The target was an acylphosphatase from Bacteroidota: MDRTVKIQITGKVQGVWFRASAKDEALTLGLKGKVWNNPDQSVGAIAQGPVDKISVFIEWCKNGPPLAKVENVLEVDIEENVHFTSFEISRSE

The starting binder was a nanobody of 115 residues: QLQLVESGGGLVQAGGSMRLSCAASRNIDLYYMGWHRQAPGKQRELVAKISDGSTSYADSVKGRFTISRDNTKNTVYLQMNSLKVEDTAVYYCAAMPYRGYEDYWGQGTQVTVSS

Predicted starting complex, target first:
Amino acid sequence: MDRTVKIQITGKVQGVWFRASAKDEALTLGLKGKVWNNPDQSVGAIAQGPVDKISVFIEWCKNGPPLAKVENVLEVDIEENVHFTSFEISRSE
Amino acid sequence: QLQLVESGGGLVQAGGSMRLSCAASRNIDLYYMGWHRQAPGKQRELVAKISDGSTSYADSVKGRFTISRDNTKNTVYLQMNSLKVEDTAVYYCAAMPYRGYEDYWGQGTQVTVSS
Repeated sequence: MDRTVKIQITGKVQGVWFRASAKDEALTLGLKGKVWNNPDQSVGAIAQGPVDKISVFIEWCKNGPPLAKVENVLEVDIEENVHFTSFEISRSE
Repeated sequence: QLQLVESGGGLVQAGGSMRLSCAASRNIDLYYMGWHRQAPGKQRELVAKISDGSTSYADSVKGRFTISRDNTKNTVYLQMNSLKVEDTAVYYCAAMPYRGYEDYWGQGTQVTVSS
């Protein structure tokens, strides 16, 4: 069954192509949603899809791409009425 | 809009060296520039980045690869020494603006390291 989760990733996570790598991972997993840089230097994401694929994606986020230093990954379920058709890098949440 | 074109890839024996070039269509001063690679069946991974004032490398290439840039030619280089078979991949040049959200990518150049 599908979940929609909002994710916040903190650490040294901007300037390392985290967003591009997250998009690649999400697309490989068949997830929809978006990823963006926050002004506080964190990376935000919304991921939508099967529960087991969401879990794989969140585990990936705990490490991120090479050169990322992930300190924390926070996830919360959200009730999102937006229907995503792909997974894209976004300007903002 | 920024266009990136890689060159310099090809076949090389393990232990050898190769230099990749990435020509940008305009000034790159306000961009992080990086090299990524994608081996068959694997996710694309960042191996080196350069910004104004610093360079960083993935552990798998540290000490063997050197990223550099020539802003007068709008070109970024990747010098690859002591190449290993596991360095075989398509190598992509990437640019990410310091401000803004859209990444720019080249089409990639194949590097094949034979034993």

Residues are numbered sequentially along each chain, not by an antibody scheme. All structures and binding effects here were model predictions, and experiments might show something different.

The site centered on a target loop containing Gly15, Val16 and Trp17. The binder surrounded Trp17 with Tyr32 from CDR1, Ala94 and Met96 from CDR3, and the framework residues His36, Leu46 and Trp105. In a second target loop, Leu67 met the binder's Leu46, Lys49 and Ser56. Elsewhere, binder Arg44 formed a salt bridge with Asp24 in a target helix, and binder Tyr101 reached the target's Arg19, Ser90 and Arg91. Each candidate was made from the working design, the best sequence up to that point, and compared with it.

Modeling suggested that, with K49F in CDR2, the binder lost affinity. Its Lys49 had donated a hydrogen bond to the backbone of target Gly15 and rested against target Leu67. Phenylalanine cannot make that bond, which may have mattered, but the candidate could not be placed reliably on the target, so its contacts were unknown.

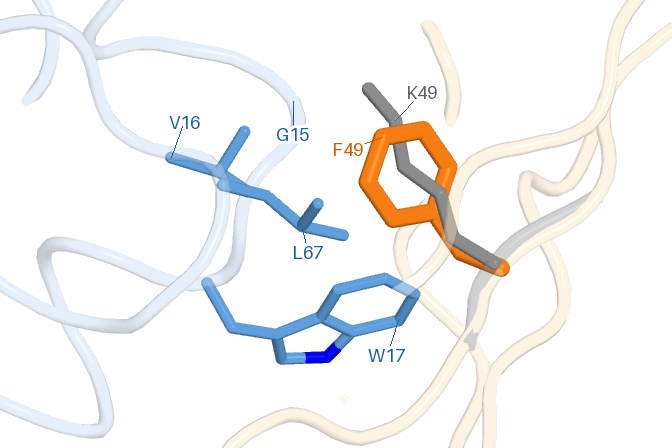
K49F overlaid on the earlier pose, with the old side chain in gray, the new one in orange, and target Gly15, Val16, Trp17 and Leu67 in blue. The close-ups each come from a single predicted structure, whose polar contacts are dashed; the text goes by what most predictions agree on, which may be fewer bonds.

For A95I in CDR3, the predicted change in binding was a decrease. Binder Ala95 had only grazed target Trp17, and the isoleucine version gave no dependable complex. A branched side chain may have disturbed its binder neighbors Ala94 and Met96, which both lay against that tryptophan.

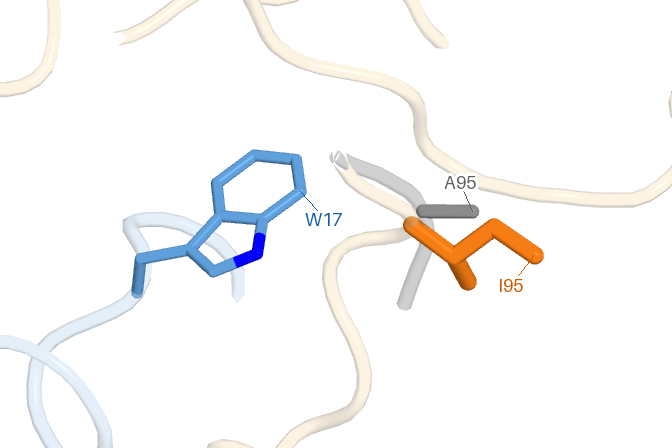
A95I overlaid on the earlier pose, beside target Trp17.

For the Y57A candidate, the computed strength of binding grew, and it became the working design. Tyrosine and alanine at this CDR2 position both made only marginal contact with target Leu67, and binder Lys49 lost its hydrogen bond to target Gly15. The contacts did not explain the gain.

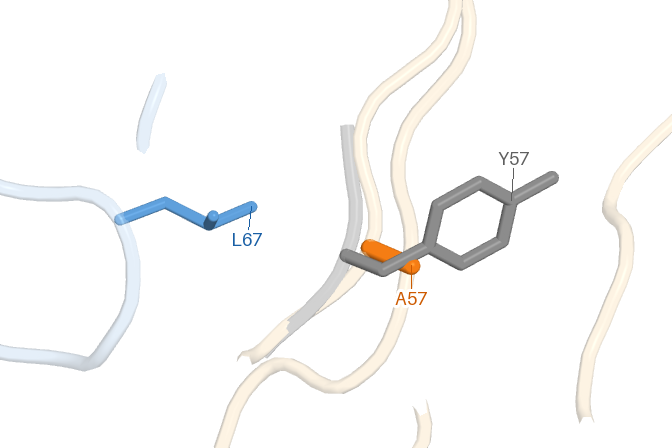
Y57A beside target Leu67.

K49W was predicted to be strongly unfavorable for binding. In the working design, binder Lys49 still leaned on target Leu67, whereas with tryptophan no trustworthy binding mode emerged. A rigid double ring probably fitted poorly where a slender, flexible chain had been.

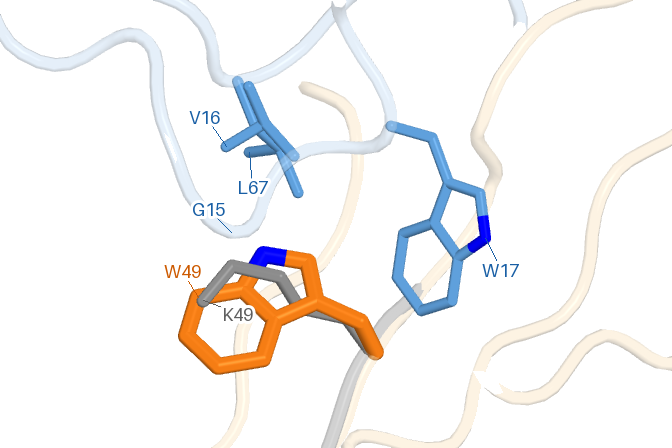
K49W overlaid on the earlier pose, with target Gly15, Val16, Trp17 and Leu67.

Our model suggested that D103Y in CDR3 greatly hindered recognition of the target. Binder Asp103 had lightly brushed the target's Trp17, Arg19, Ala20 and Ile89, and the tyrosine candidate's placement was uncertain. Losing a negative charge near Arg19, adding a large ring, or both could have been responsible.

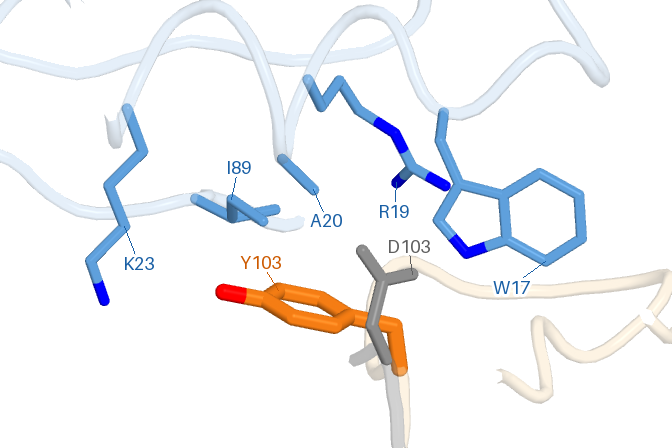
D103Y overlaid on the earlier pose, with target Trp17, Arg19, Ala20, Lys23 and Ile89.

Y101D, also in CDR3, weakened the predicted affinity. Binder Tyr101 had hydrogen-bonded through its backbone to target Arg19 while lying against target Ser90 and Arg91. Aspartate kept contact with Arg91 and bonded to its backbone, but gave up the other two partners. An acid might seem a natural match for two arginines, yet the ring's broad surface was apparently worth more.

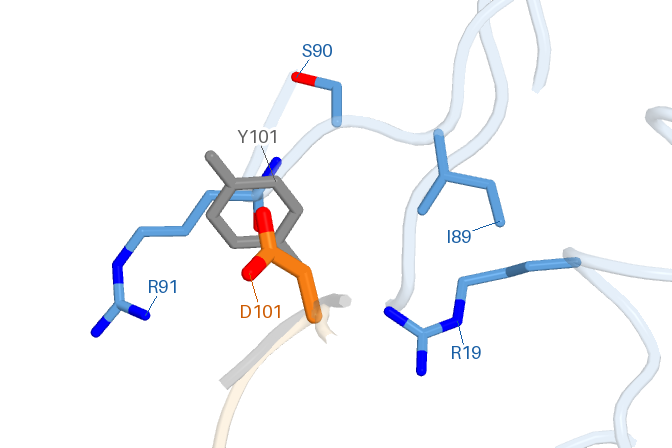
Y101D with target Arg19, Ile89, Ser90 and Arg91.

Modeling indicated that, with K49Y, the binder lost much of its affinity. The lysine had touched target Leu67, but tyrosine left the complex poorly defined. All three aromatic replacements had now fared badly, two of them after the lysine's hydrogen bond was already gone. That pointed to shape or charge as the likelier cause.

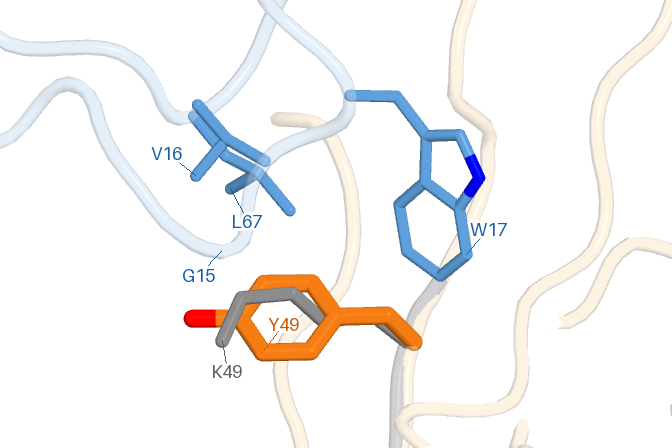
K49Y overlaid on the earlier pose, with target Gly15, Val16, Trp17 and Leu67.

The computed effect of A95Y on binding was a large decrease. Alanine's faint contact with target Trp17 gave way to a complex that could not be modeled with confidence. Together with A95I, this suggested that binder position 95 had little spare room, however small its direct role at the interface.

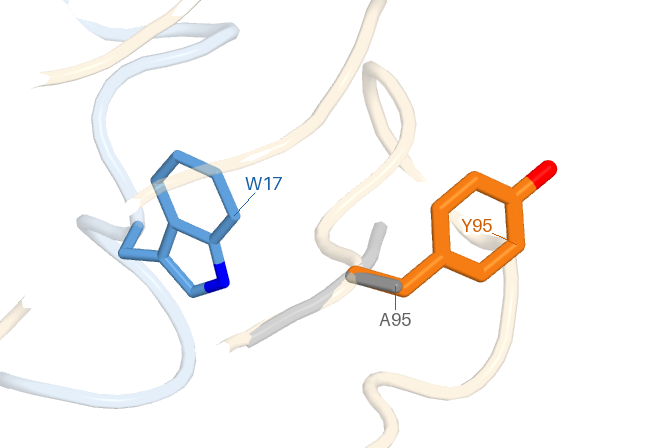
A95Y overlaid on the earlier pose, beside target Trp17.

With Y32V in CDR1, the predicted strength of binding rose, and the mutation joined Y57A in the working design. Binder Tyr32 had contacted target Gly15 and Trp17, while valine kept only Trp17. A compact hydrophobic group may have suited the edge of this cluster better, even though it reached less of the loop.

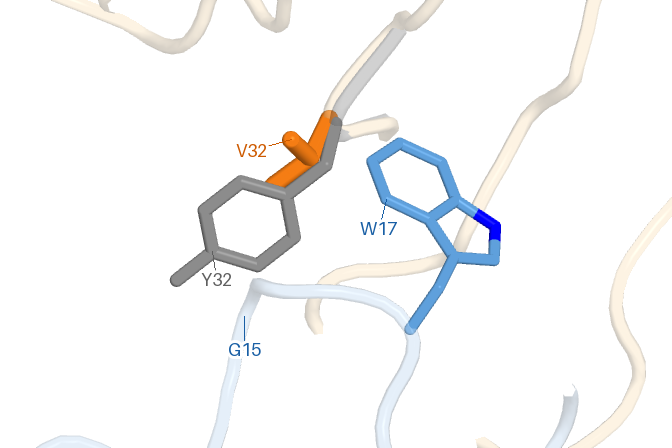
Y32V with target Gly15 and Trp17.

V32S was computed to be highly unfavorable for binding. Valine had sat against target Trp17, and with serine the binder found no convincing position. Serine is smaller and polar, so the benefit of valine probably depended on keeping a nonpolar surface against the indole ring.

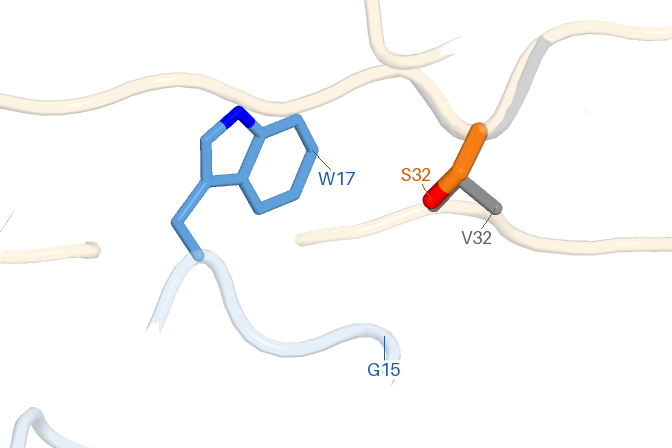
V32S overlaid on the earlier pose, with target Gly15 and Trp17.

Our model suggested that Y101Q severely impaired recognition. By this stage, binder Tyr101 covered target Ile89 as well as Ser90 and Arg91. Glutamine made a hydrogen bond to target Arg19, but along that stretch it held only Arg91. As with aspartate, a polar bond seemed a poor trade for aromatic packing.

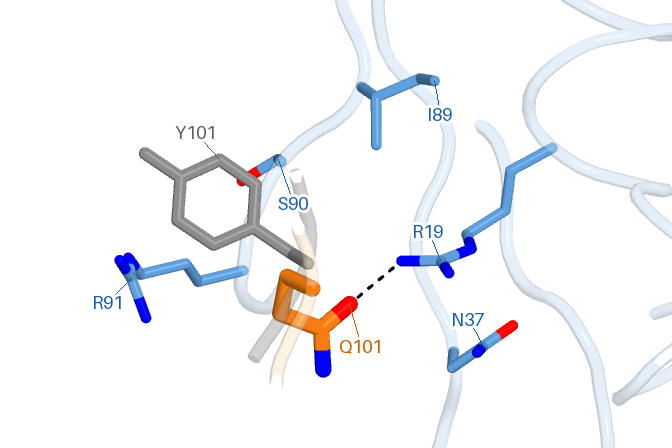
Y101Q with target Arg19, Asn37, Ile89, Ser90 and Arg91.

V32I and Y101N, made together, weakened the modeled affinity. Binder Ile32 met target Trp17 as valine had. Binder Asn101 hydrogen-bonded to the target's Arg19 and Ser90 backbone, and touched its Ile89 and Arg91. The loss was consistent with the other polar replacements of Tyr101, but it could not be assigned to either mutation alone.

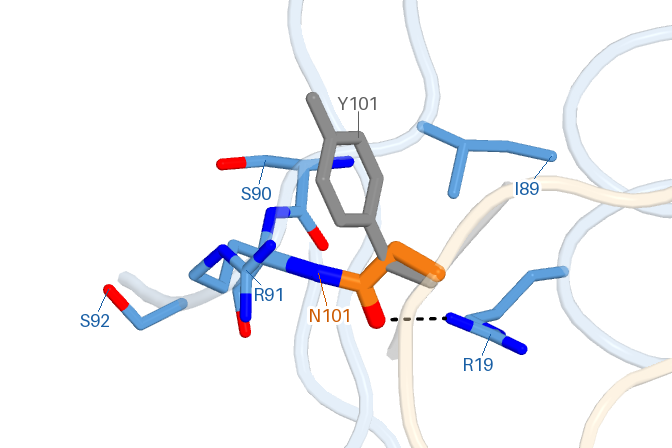
Y101N with target Arg19, Ile89, Ser90, Arg91 and Ser92.

Modeling suggested that, with M96L in CDR3, the binder retained about the same affinity, so the working design kept methionine. Both side chains lay against target Gly15 and Trp17, while binder Lys49 shifted from target Trp17 to Val16. One hydrophobic residue apparently served as well as another of similar size.

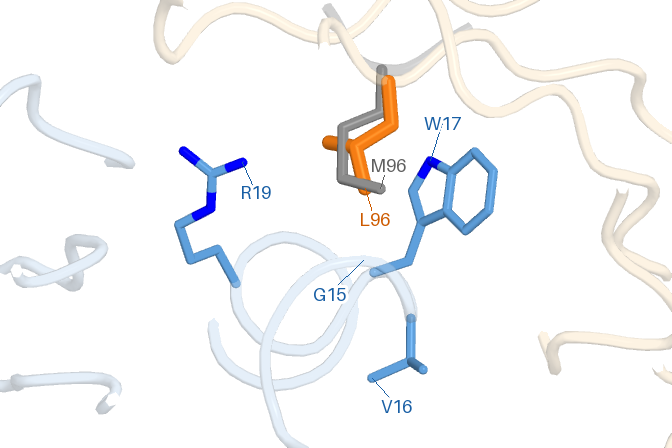
M96L with target Gly15, Val16, Trp17 and Arg19.

For S56F in CDR2, the predicted change in binding was a steep drop. Binder Ser56 had nestled against target Leu67, and no reliable arrangement was found with phenylalanine. Although a leucine can be a good partner for an aromatic ring, this spot may have been too tight for one.

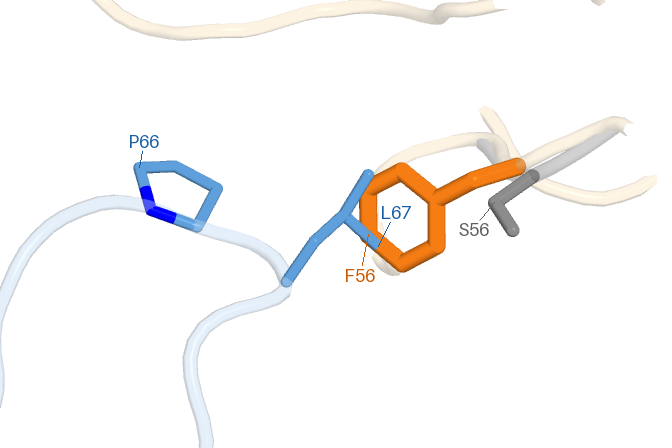
S56F overlaid on the earlier pose, with target Pro66 and Leu67.

For the M96E candidate, the computed strength of binding grew, and the mutation was carried forward. Glutamate preserved methionine's contacts with target Gly15 and Trp17 and added hydrogen bonds to the backbone of both. Elsewhere, binder Asp103 gained a salt bridge with target Arg19, binder Lys49 moved from target Trp17 to Val16, and binder Tyr101 lost touch with target Ile89. A carboxylate can accept hydrogen bonds from several backbone NH groups in a loop, which plausibly explained why glutamate helped where leucine had not.

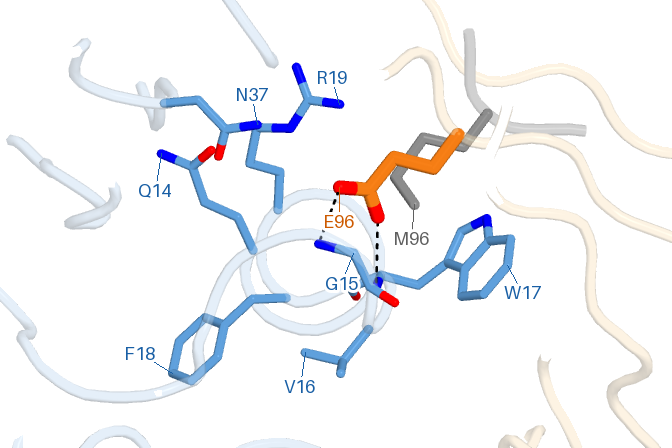
M96E with target Gln14, Gly15, Val16, Trp17, Phe18, Arg19 and Asn37.

The combination of S56D and Y101W was predicted to be favorable for binding, and both entered the working design. Binder Asp56 stayed against target Leu67, as serine had. Binder Trp101 kept the backbone hydrogen bond to target Arg19 and the packing with target Ser90 and Arg91, and it regained Ile89. The larger ring offered a reasonable explanation, but neither mutation was tested alone, so the credit belonged to the pair.

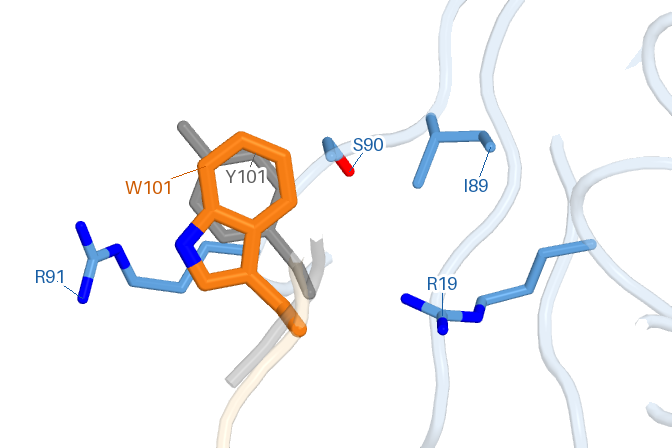
Y101W with target Arg19, Ile89, Ser90 and Arg91.

Our model suggested that D52G in CDR2 enhanced recognition of the target, and it was kept. Neither aspartate nor glycine made lasting contact with the target, so the contacts gave no explanation. Removing a charge or freeing the loop's backbone might have helped indirectly.

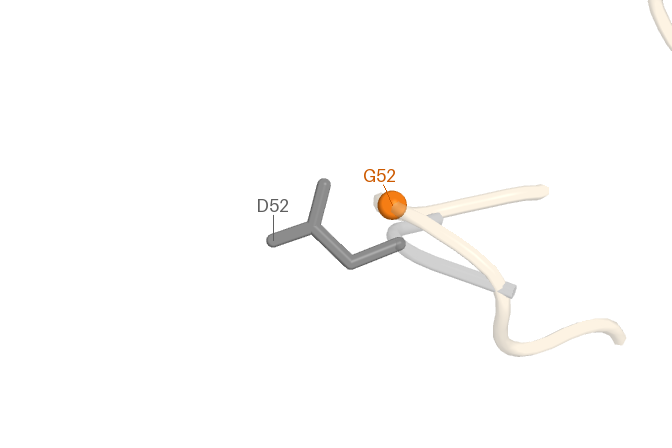
D52G, with no target residue near enough to be drawn.

That candidate was the best overall. It carried Y32V, D52G, S56D, Y57A, M96E and Y101W, had a confidently modeled interface, and was predicted to bind far better than the starting nanobody.

Its sequence was: QLQLVESGGGLVQAGGSMRLSCAASRNIDLYVMGWHRQAPGKQRELVAKISGGSTDAADSVKGRFTISRDNTKNTVYLQMNSLKVEDTAVYYCAAEPYRGWEDYWGQGTQVTVSS

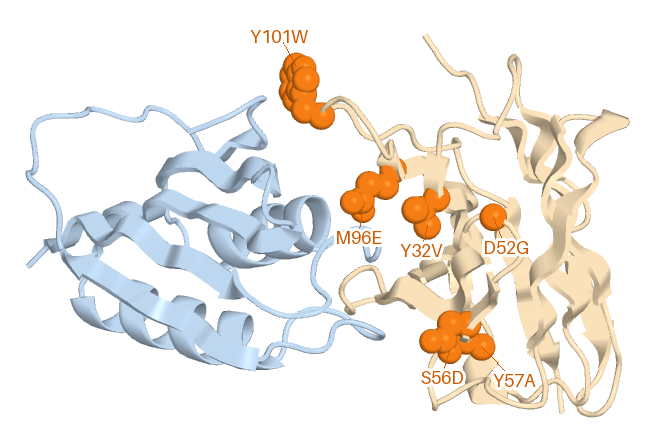
The whole final complex, with the target in pale blue, the binder in pale orange and the side chains that differ from the start as orange spheres.

Taken together, the predictions favored a binder that enclosed target Trp17 and also satisfied the backbone around it. The binder's Val32, His36, Leu46, Ala94 and Trp105 supplied the enclosure, with a compact hydrophobic residue preferred at position 32. Glutamate at position 96 supplied the polar match: in the final complex it bonded to the backbone of target Gly15, Val16 and Trp17 and formed a salt bridge with target Arg19.

Around that center, the predictions favored a large aromatic residue at binder position 101, spread over target Ile89, Ser90 and Arg91, and an acid at position 103 beside target Arg19. Binder Arg44, which was never varied, remained paired with target Asp24. Next to target Leu67, the preferred binder residues were lysine at 49 and a short polar side chain at 56. Alanine at 57 and glycine at 52 also helped, for reasons the contacts left open. The changes to avoid, according to the models, were aromatic rings at 49, 56 and 103, added bulk at 95, serine at 32, and smaller polar residues in place of the ring at 101.